# Mutating a nanobody against a CdiI immunity protein

The target is a CdiI immunity protein domain-containing protein from Rossellomorea marisflavi: MNLESKLEMFKYFLECYFNESANYEGLEELVNVFNEEQIDYRIRLYKELTYILNADHIDYAQDFIWIYGKRKMSKDKVYWLIELIQENVKTY

The starting binder is a nanobody: EVQLVESGGGLVQAGGSLGLSCSASGLTFSSYSMGWYRQAPGKQREFVARIYTTGLTDYADTVKGRFTISRDNAKNTVYLQMNSLKPEDTAVYYCSSENYDGNEYWGQGTLVTVSS

Predicted structure:
């Protein structure tokens, strides 16, 4: 119901991995480190990002990233971020 | 020309409440995040609260639970309700607007004085 509660793993990723100290150049490696997390975390992240795309919540994702990831991202960058995470996160 | 005009500042006793308003003109208000910052004498301007285009809000830790930001897009106005005011809340309060294209605008400020 609450969209924020449906994105708890994305919030965790932004706060703990792709946070204020991170940069775009290191993003793929951050996802590879995230692959050390338990499998249900990885599957949840993938599914949450799929939900953003399928429900067309890109505007919400921009604000969400600004709040929890401390950076302003264009819509094109948000799509790029989602694609990069989904291509590199191991759900198996 | 973008203009942000704050109002509602004044003198209030500690423990009291005060509501600030900021009227915006010259921009597409619904596409801007709106915020409040404050600056006490001799200090750097600090973040107080922001409300995003989607209605998400963010607060500085020092005001969380006491201040509430809201917006009325039909009136092109953002509000800051300040409750349980403390002397350390004394500052000039500035309205800000910011979008994802890097456009940023500031108001002239409104003085809030909280006396013990």

The target site comprises Glu4, Asp59, Tyr60, Gln62, Asp63, Phe64, Trp66, Ile67 and Tyr68 in helices, plus Lys72 and Met73 in loops. All structures here are predicted, and the binding outcomes are computed from them rather than measured.

Numbering runs sequentially along each chain, without an antibody scheme. Mutations are always in the binder, and the residues they contact are the target's. Each design is made from and compared with the reference, the best design so far.

## Design 1

Q: Binder Ser33 rests on target Trp66, Arg50 grazes it, and Leu56 lies against Tyr60, Asp63, Phe64 and Ile67. What do S33G, R50K and L56V do together?

A: Computed binding goes down, and no reliable pose emerges. The shorter valine may fill leucine's place poorly, but the mutations cannot be judged separately.

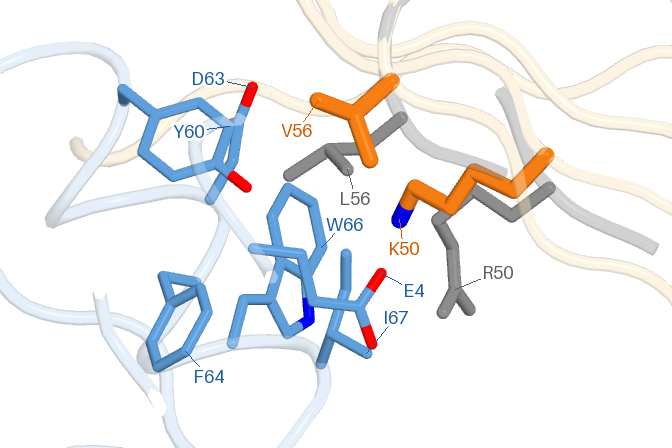
L56V and R50K near target Tyr60, Phe64, Trp66 and Ile67, with old side chains gray, new ones orange and target residues blue. Dashes in these pictures mark polar contacts in a single prediction; the text follows the consensus of the predictions, so the two can differ.

## Design 2

Q: Binder Tyr100 touches Gln62, Trp66 and Lys72, and hydrogen-bonds to the Asp63 side chain and the backbone of Gln62 and Asp63. How does Y100E fare?

A: It is predicted to destabilize the complex. The binder's placement becomes uncertain, plausibly because an aromatic ring is lost and a negative charge approaches Asp63.

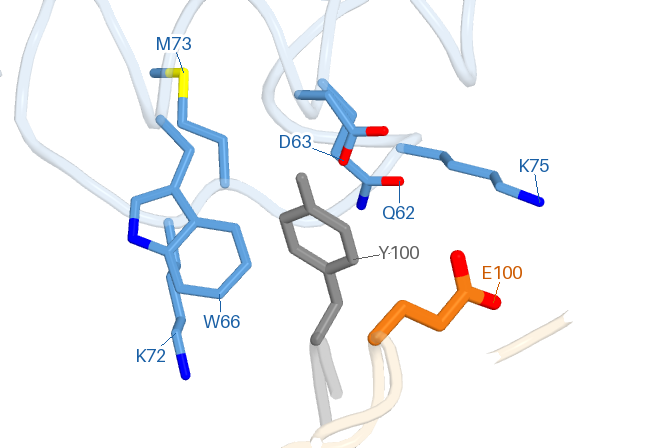
Y100E with target Gln62, Asp63, Trp66 and Lys72.

## Design 3

Q: Binder Leu56 meets Tyr60, Asp63, Phe64 and Ile67. What follows from L56R?

A: The design underperforms in silico, with no dependable pose. Despite nearby Asp63, this largely hydrophobic patch probably accommodates a charge poorly.

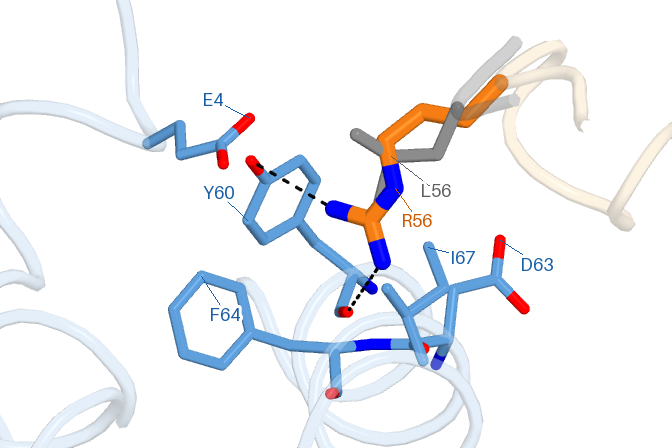
L56R with target Tyr60, Asp63, Phe64 and Ile67.

## Design 4

Q: Binder Thr54 touches Asp59, Tyr60 and Asp63, hydrogen-bonding to the last. Leu56 covers the hydrophobic patch, and Asn99 skims Lys72. What about T54I, L56P and N99G?

A: The combination is expected to reduce affinity. Its contacts are unresolved, though losing threonine's hydroxyl or constraining CDR2 with proline could contribute.

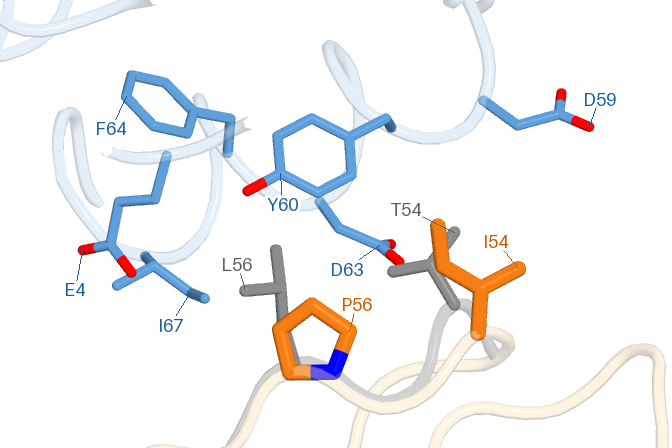
T54I and L56P, overlaid on the earlier pose, with target Asp59, Tyr60, Asp63 and Phe64.

## Design 5

Q: Binder Thr53, in CDR2, makes only glancing contact with Asp63. What does T53R do?

A: Computed binding goes up sharply, and this becomes the reference. Arg53 forms a salt bridge and a backbone hydrogen bond with Asp63, and hydrogen-bonds to Gln62 and the Asp59 backbone. Its reach and positive charge appear well suited to this acidic helix face.

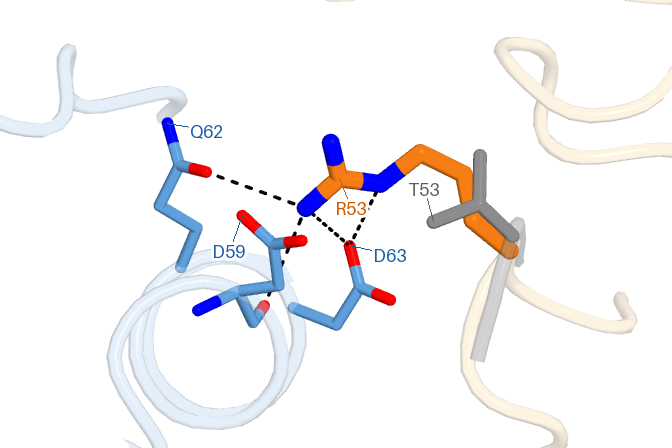
T53R with target Asp59, Gln62 and Asp63.

## Design 6

Q: Binder Thr54 sits against Asp59, Tyr60 and Asp63, with side-chain and backbone hydrogen bonds to Asp63. What does T54R do?

A: It is predicted to weaken binding. Arg54 keeps Tyr60 and forms a salt bridge with Asp59, while binder Leu56 reaches Glu4. However, position 54 loses its hold on Asp63, which likely outweighs those gains.

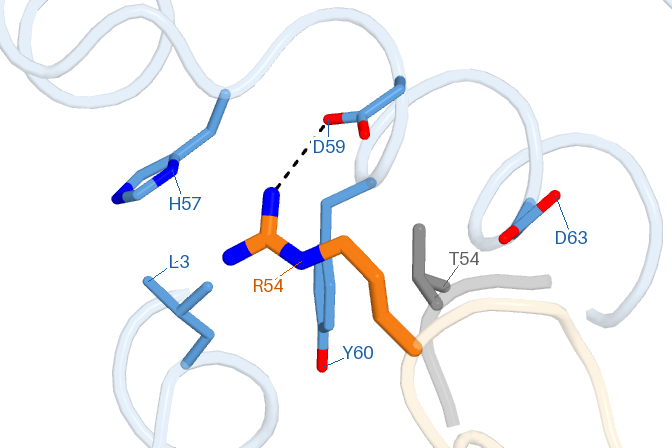
T54R with target Asp59, Tyr60 and Asp63.

## Design 7

Q: Binder Tyr52 leans on Asp63, Trp66 and Ile67, Asp58 touches Ile67, and Gly102 grazes Lys72. How do Y52W, D58E and G102R fare?

A: They are predicted to destabilize the complex greatly, leaving no trustworthy pose. Tryptophan may crowd the helix, or Arg102 may repel Lys72.

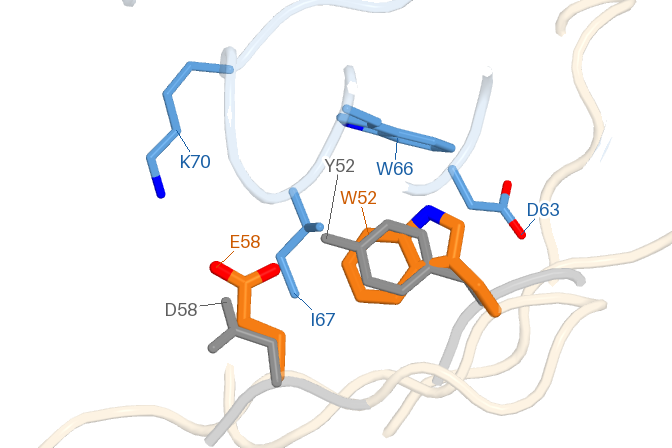
Y52W and D58E with target Asp63, Trp66, Ile67 and Lys70.

## Design 8

Q: Binder Tyr52 contacts Asp63, Trp66 and Ile67, Thr54 contacts Asp59, Tyr60 and Asp63, and Thr57 brushes Ile67. What comes of Y52L, T54N and T57M?

A: Computed binding goes down. Leu52 and Met57 keep their predecessors' partners. Asn54 still hydrogen-bonds to Asp63 but no longer nestles against it or Asp59, although binder Arg53 now rests on Asp59. A poorer fit at position 54 may contribute.

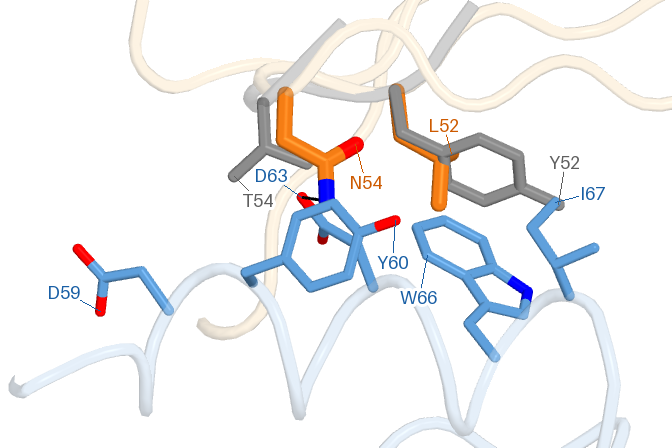
T54N and Y52L with target Tyr60, Asp63, Trp66 and Ile67.

## Design 9

Q: With binder Thr54 against Asp59, Tyr60 and Asp63, what does T54N do alone?

A: It is expected to reduce affinity. Asn54 gains a hydrogen bond to the Tyr60 backbone but loses the Asp59 contact and the side-chain hydrogen bond to Asp63. Nearby, binder Arg50 settles against Trp66 and Arg53 against Asp63, while Leu56 leaves Asp63. Threonine's compact shape and hydroxyl seem to fit better.

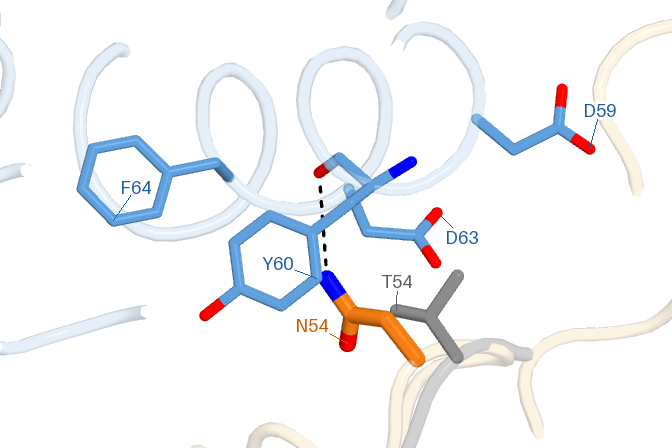
T54N with target Asp59, Tyr60, Asp63 and Phe64.

## Design 10

Q: Binder Tyr52 and Tyr100 both contact Asp63 and Trp66, and Asn99 makes a backbone hydrogen bond with Lys72. What about Y52L, N99D and Y100E?

A: The design underperforms badly in silico and cannot be placed reliably. Y100E was unfavorable alone, so it probably contributes here.

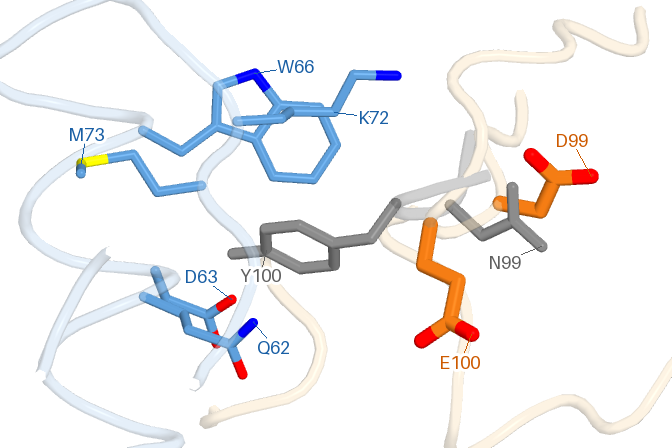
Y100E and N99D, overlaid on the earlier pose, with target Gln62, Asp63, Trp66 and Lys72.

## Design 11

Q: Binder Arg53 bonds with Asp59, Gln62 and Asp63, Leu56 touches Tyr60, Asp63 and Phe64, and Gly102 skims Lys72. What do R53S, L56I and G102D do?

A: Together they are predicted to weaken binding. Ile56 adds contact with Ile67 and Asp102 forms a salt bridge with Lys72, but Ser53 only hydrogen-bonds to Asp63. Losing arginine's network is the likeliest cost.

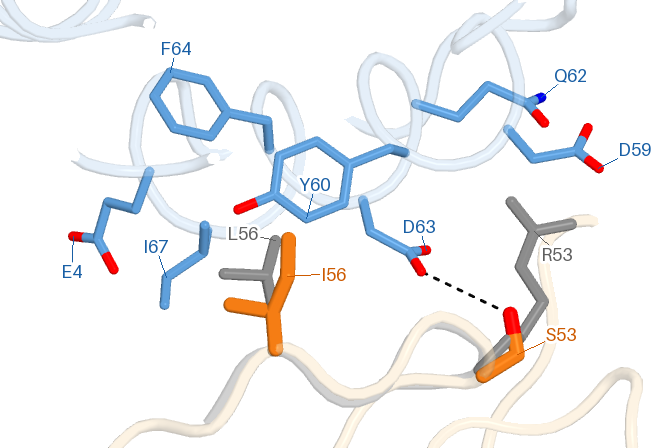
L56I and R53S with target Asp59, Tyr60, Gln62, Asp63 and Ile67.

## Design 12

Q: Binder Ser33 and Glu98 touch Trp66, and Glu98 forms a salt bridge with Lys72, which Gly102 just reaches. How do S33A, E98D and G102D fare?

A: They are expected to enhance affinity, and all three enter the reference. Ala33 and Asp98 preserve the earlier contacts, while Asp102 adds a salt bridge to Lys72. That pairing may explain the gain, though no mutation is tested alone.

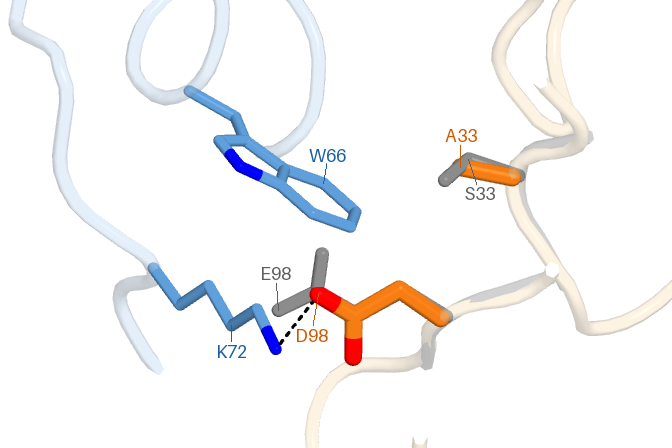
E98D and S33A with target Trp66 and Lys72.

## Design 13

Q: Binder Tyr52 lies on Asp63, Trp66 and Ile67, Arg53 bonds with Asp59, Gln62 and Asp63, and Asp102 pairs with Lys72. What follows from Y52I, R53P and D102G?

A: Computed binding goes down steeply, with no credible pose. Removing salt-bridging side chains from both CDR2 and CDR3 is a likely cause, and proline may distort its loop.

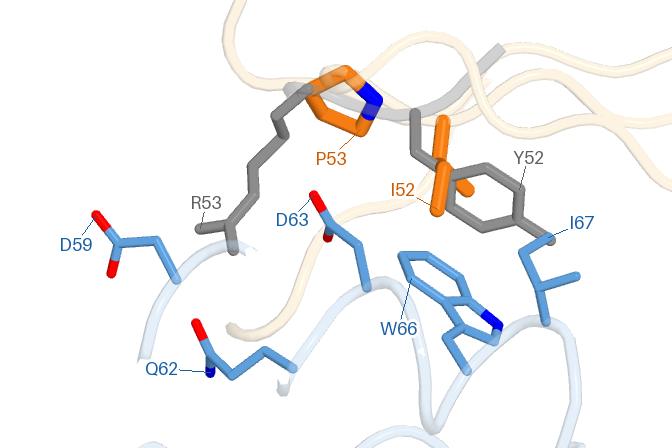
Y52I and R53P with target Asp59, Gln62, Asp63 and Trp66.

## Design 14

Q: Binder Thr57 has only marginal contact with Ile67. What does T57F do?

A: Computed binding stays about level, and the mutation is not kept. Phe57 also hardly reaches Ile67, suggesting that this position is peripheral.

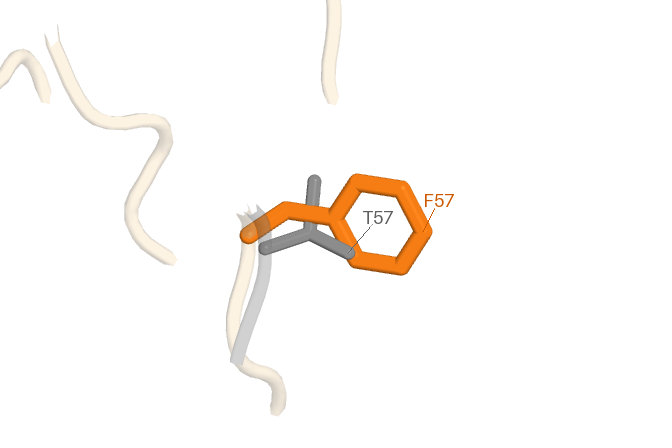
T57F, with no target residue close enough to draw.

## Design 15

Q: Binder Tyr52 rests against Asp63, Trp66 and Ile67. What comes of Y52M?

A: It is predicted to stabilize the complex and joins the reference. Met52 touches the same residues, so the contacts do not explain the gain. A flexible, nonpolar chain may simply fit more closely.

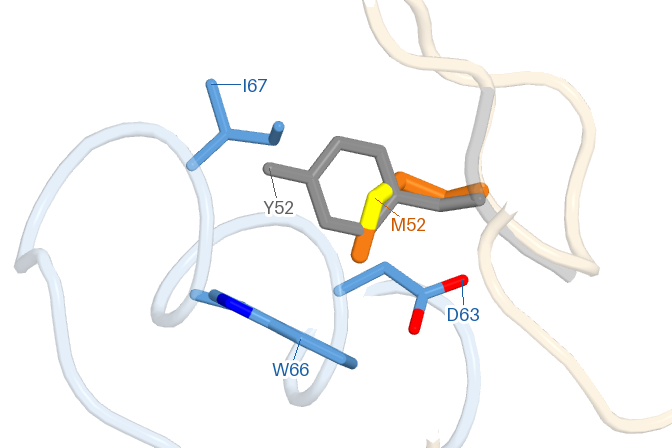
Y52M with target Asp63, Trp66 and Ile67.

## Design 16

Q: Binder Arg50 grazes Trp66, Leu56 spans Glu4, Tyr60, Asp63, Phe64 and Ile67, and Asp98 touches Trp66 while pairing with Lys72. What about R50E, L56P and D98Y?

A: A large reduction in affinity is expected. Pro56 retains only Tyr60 and Asp63, and Tyr98 keeps Trp66 without the salt bridge. Binder Glu50 meets Ile67, Arg53 presses on Asp63, and Asp58 trades Ile67 for a salt bridge with Lys70, but these gains apparently cannot compensate.

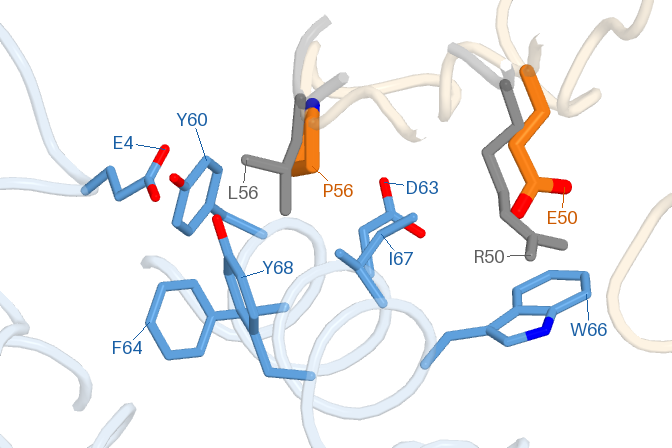
L56P and R50E with target Tyr60, Phe64, Trp66 and Ile67.

## Design 17

Q: Binder Leu56 sits among Glu4, Tyr60, Asp63, Phe64 and Ile67. How does L56E fare?

A: It is predicted to weaken binding severely, and the pose becomes unreliable. Glutamate probably suffers both from hydrophobic surroundings and from repulsion by Glu4 and Asp63.

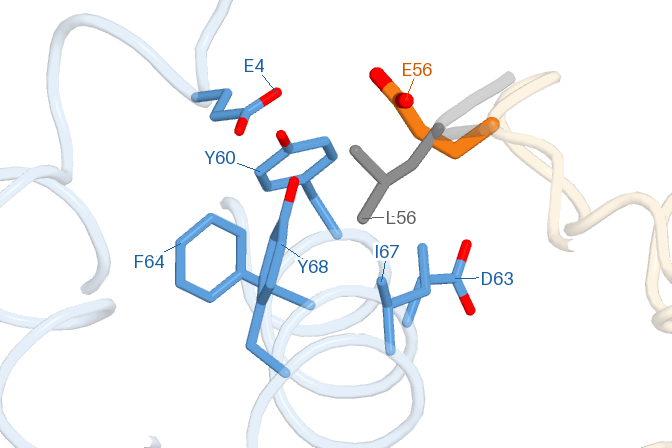
L56E with target Glu4, Tyr60, Asp63, Phe64 and Ile67.

## What the target wants

Design 15 is the best overall. It carries S33A, Y52M, T53R, E98D and G102D, has a confidently predicted interface, and far outperforms the starting nanobody in silico.

Its sequence is: EVQLVESGGGLVQAGGSLGLSCSASGLTFSSYAMGWYRQAPGKQREFVARIMRTGLTDYADTVKGRFTISRDNAKNTVYLQMNSLKPEDTAVYYCSSDNYDDNEYWGQGTLVTVSS

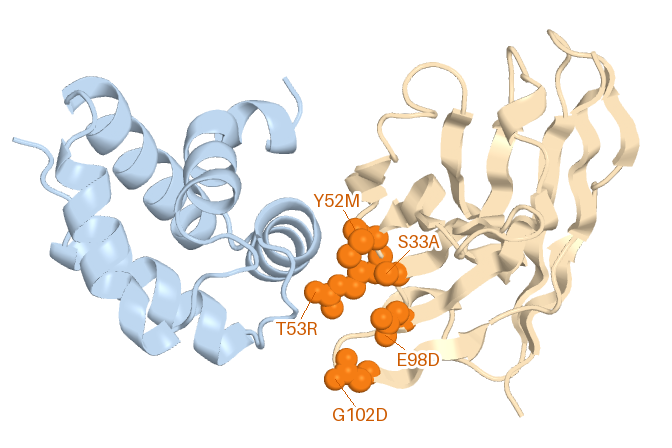
The final complex, with the target pale blue, the binder pale orange and the side chains that differ from the start as orange spheres.

In CDR2, the predictions favor binder Arg53, the source of the largest gain, to engage target Asp59, Gln62 and Asp63. Beside it they favor compact Thr54 to hydrogen-bond with Asp63. Nonpolar side chains flank this pair, with Met52 against Trp66 and Ile67, and Leu56 against Tyr60, Phe64 and Ile67.

In CDR3, they favor aromatic Tyr100, which lies on target Trp66 and hydrogen-bonds to the helix. Binder Asp98 and Asp102 around target Lys72 are favored as a set with small Ala33 in CDR1.

The predictions argue against either charge at binder position 56, glutamate at 100, and arginine or asparagine at 54. Designs that remove Arg53 or put proline in CDR2 also underperform in silico, although those changes appear only alongside other mutations.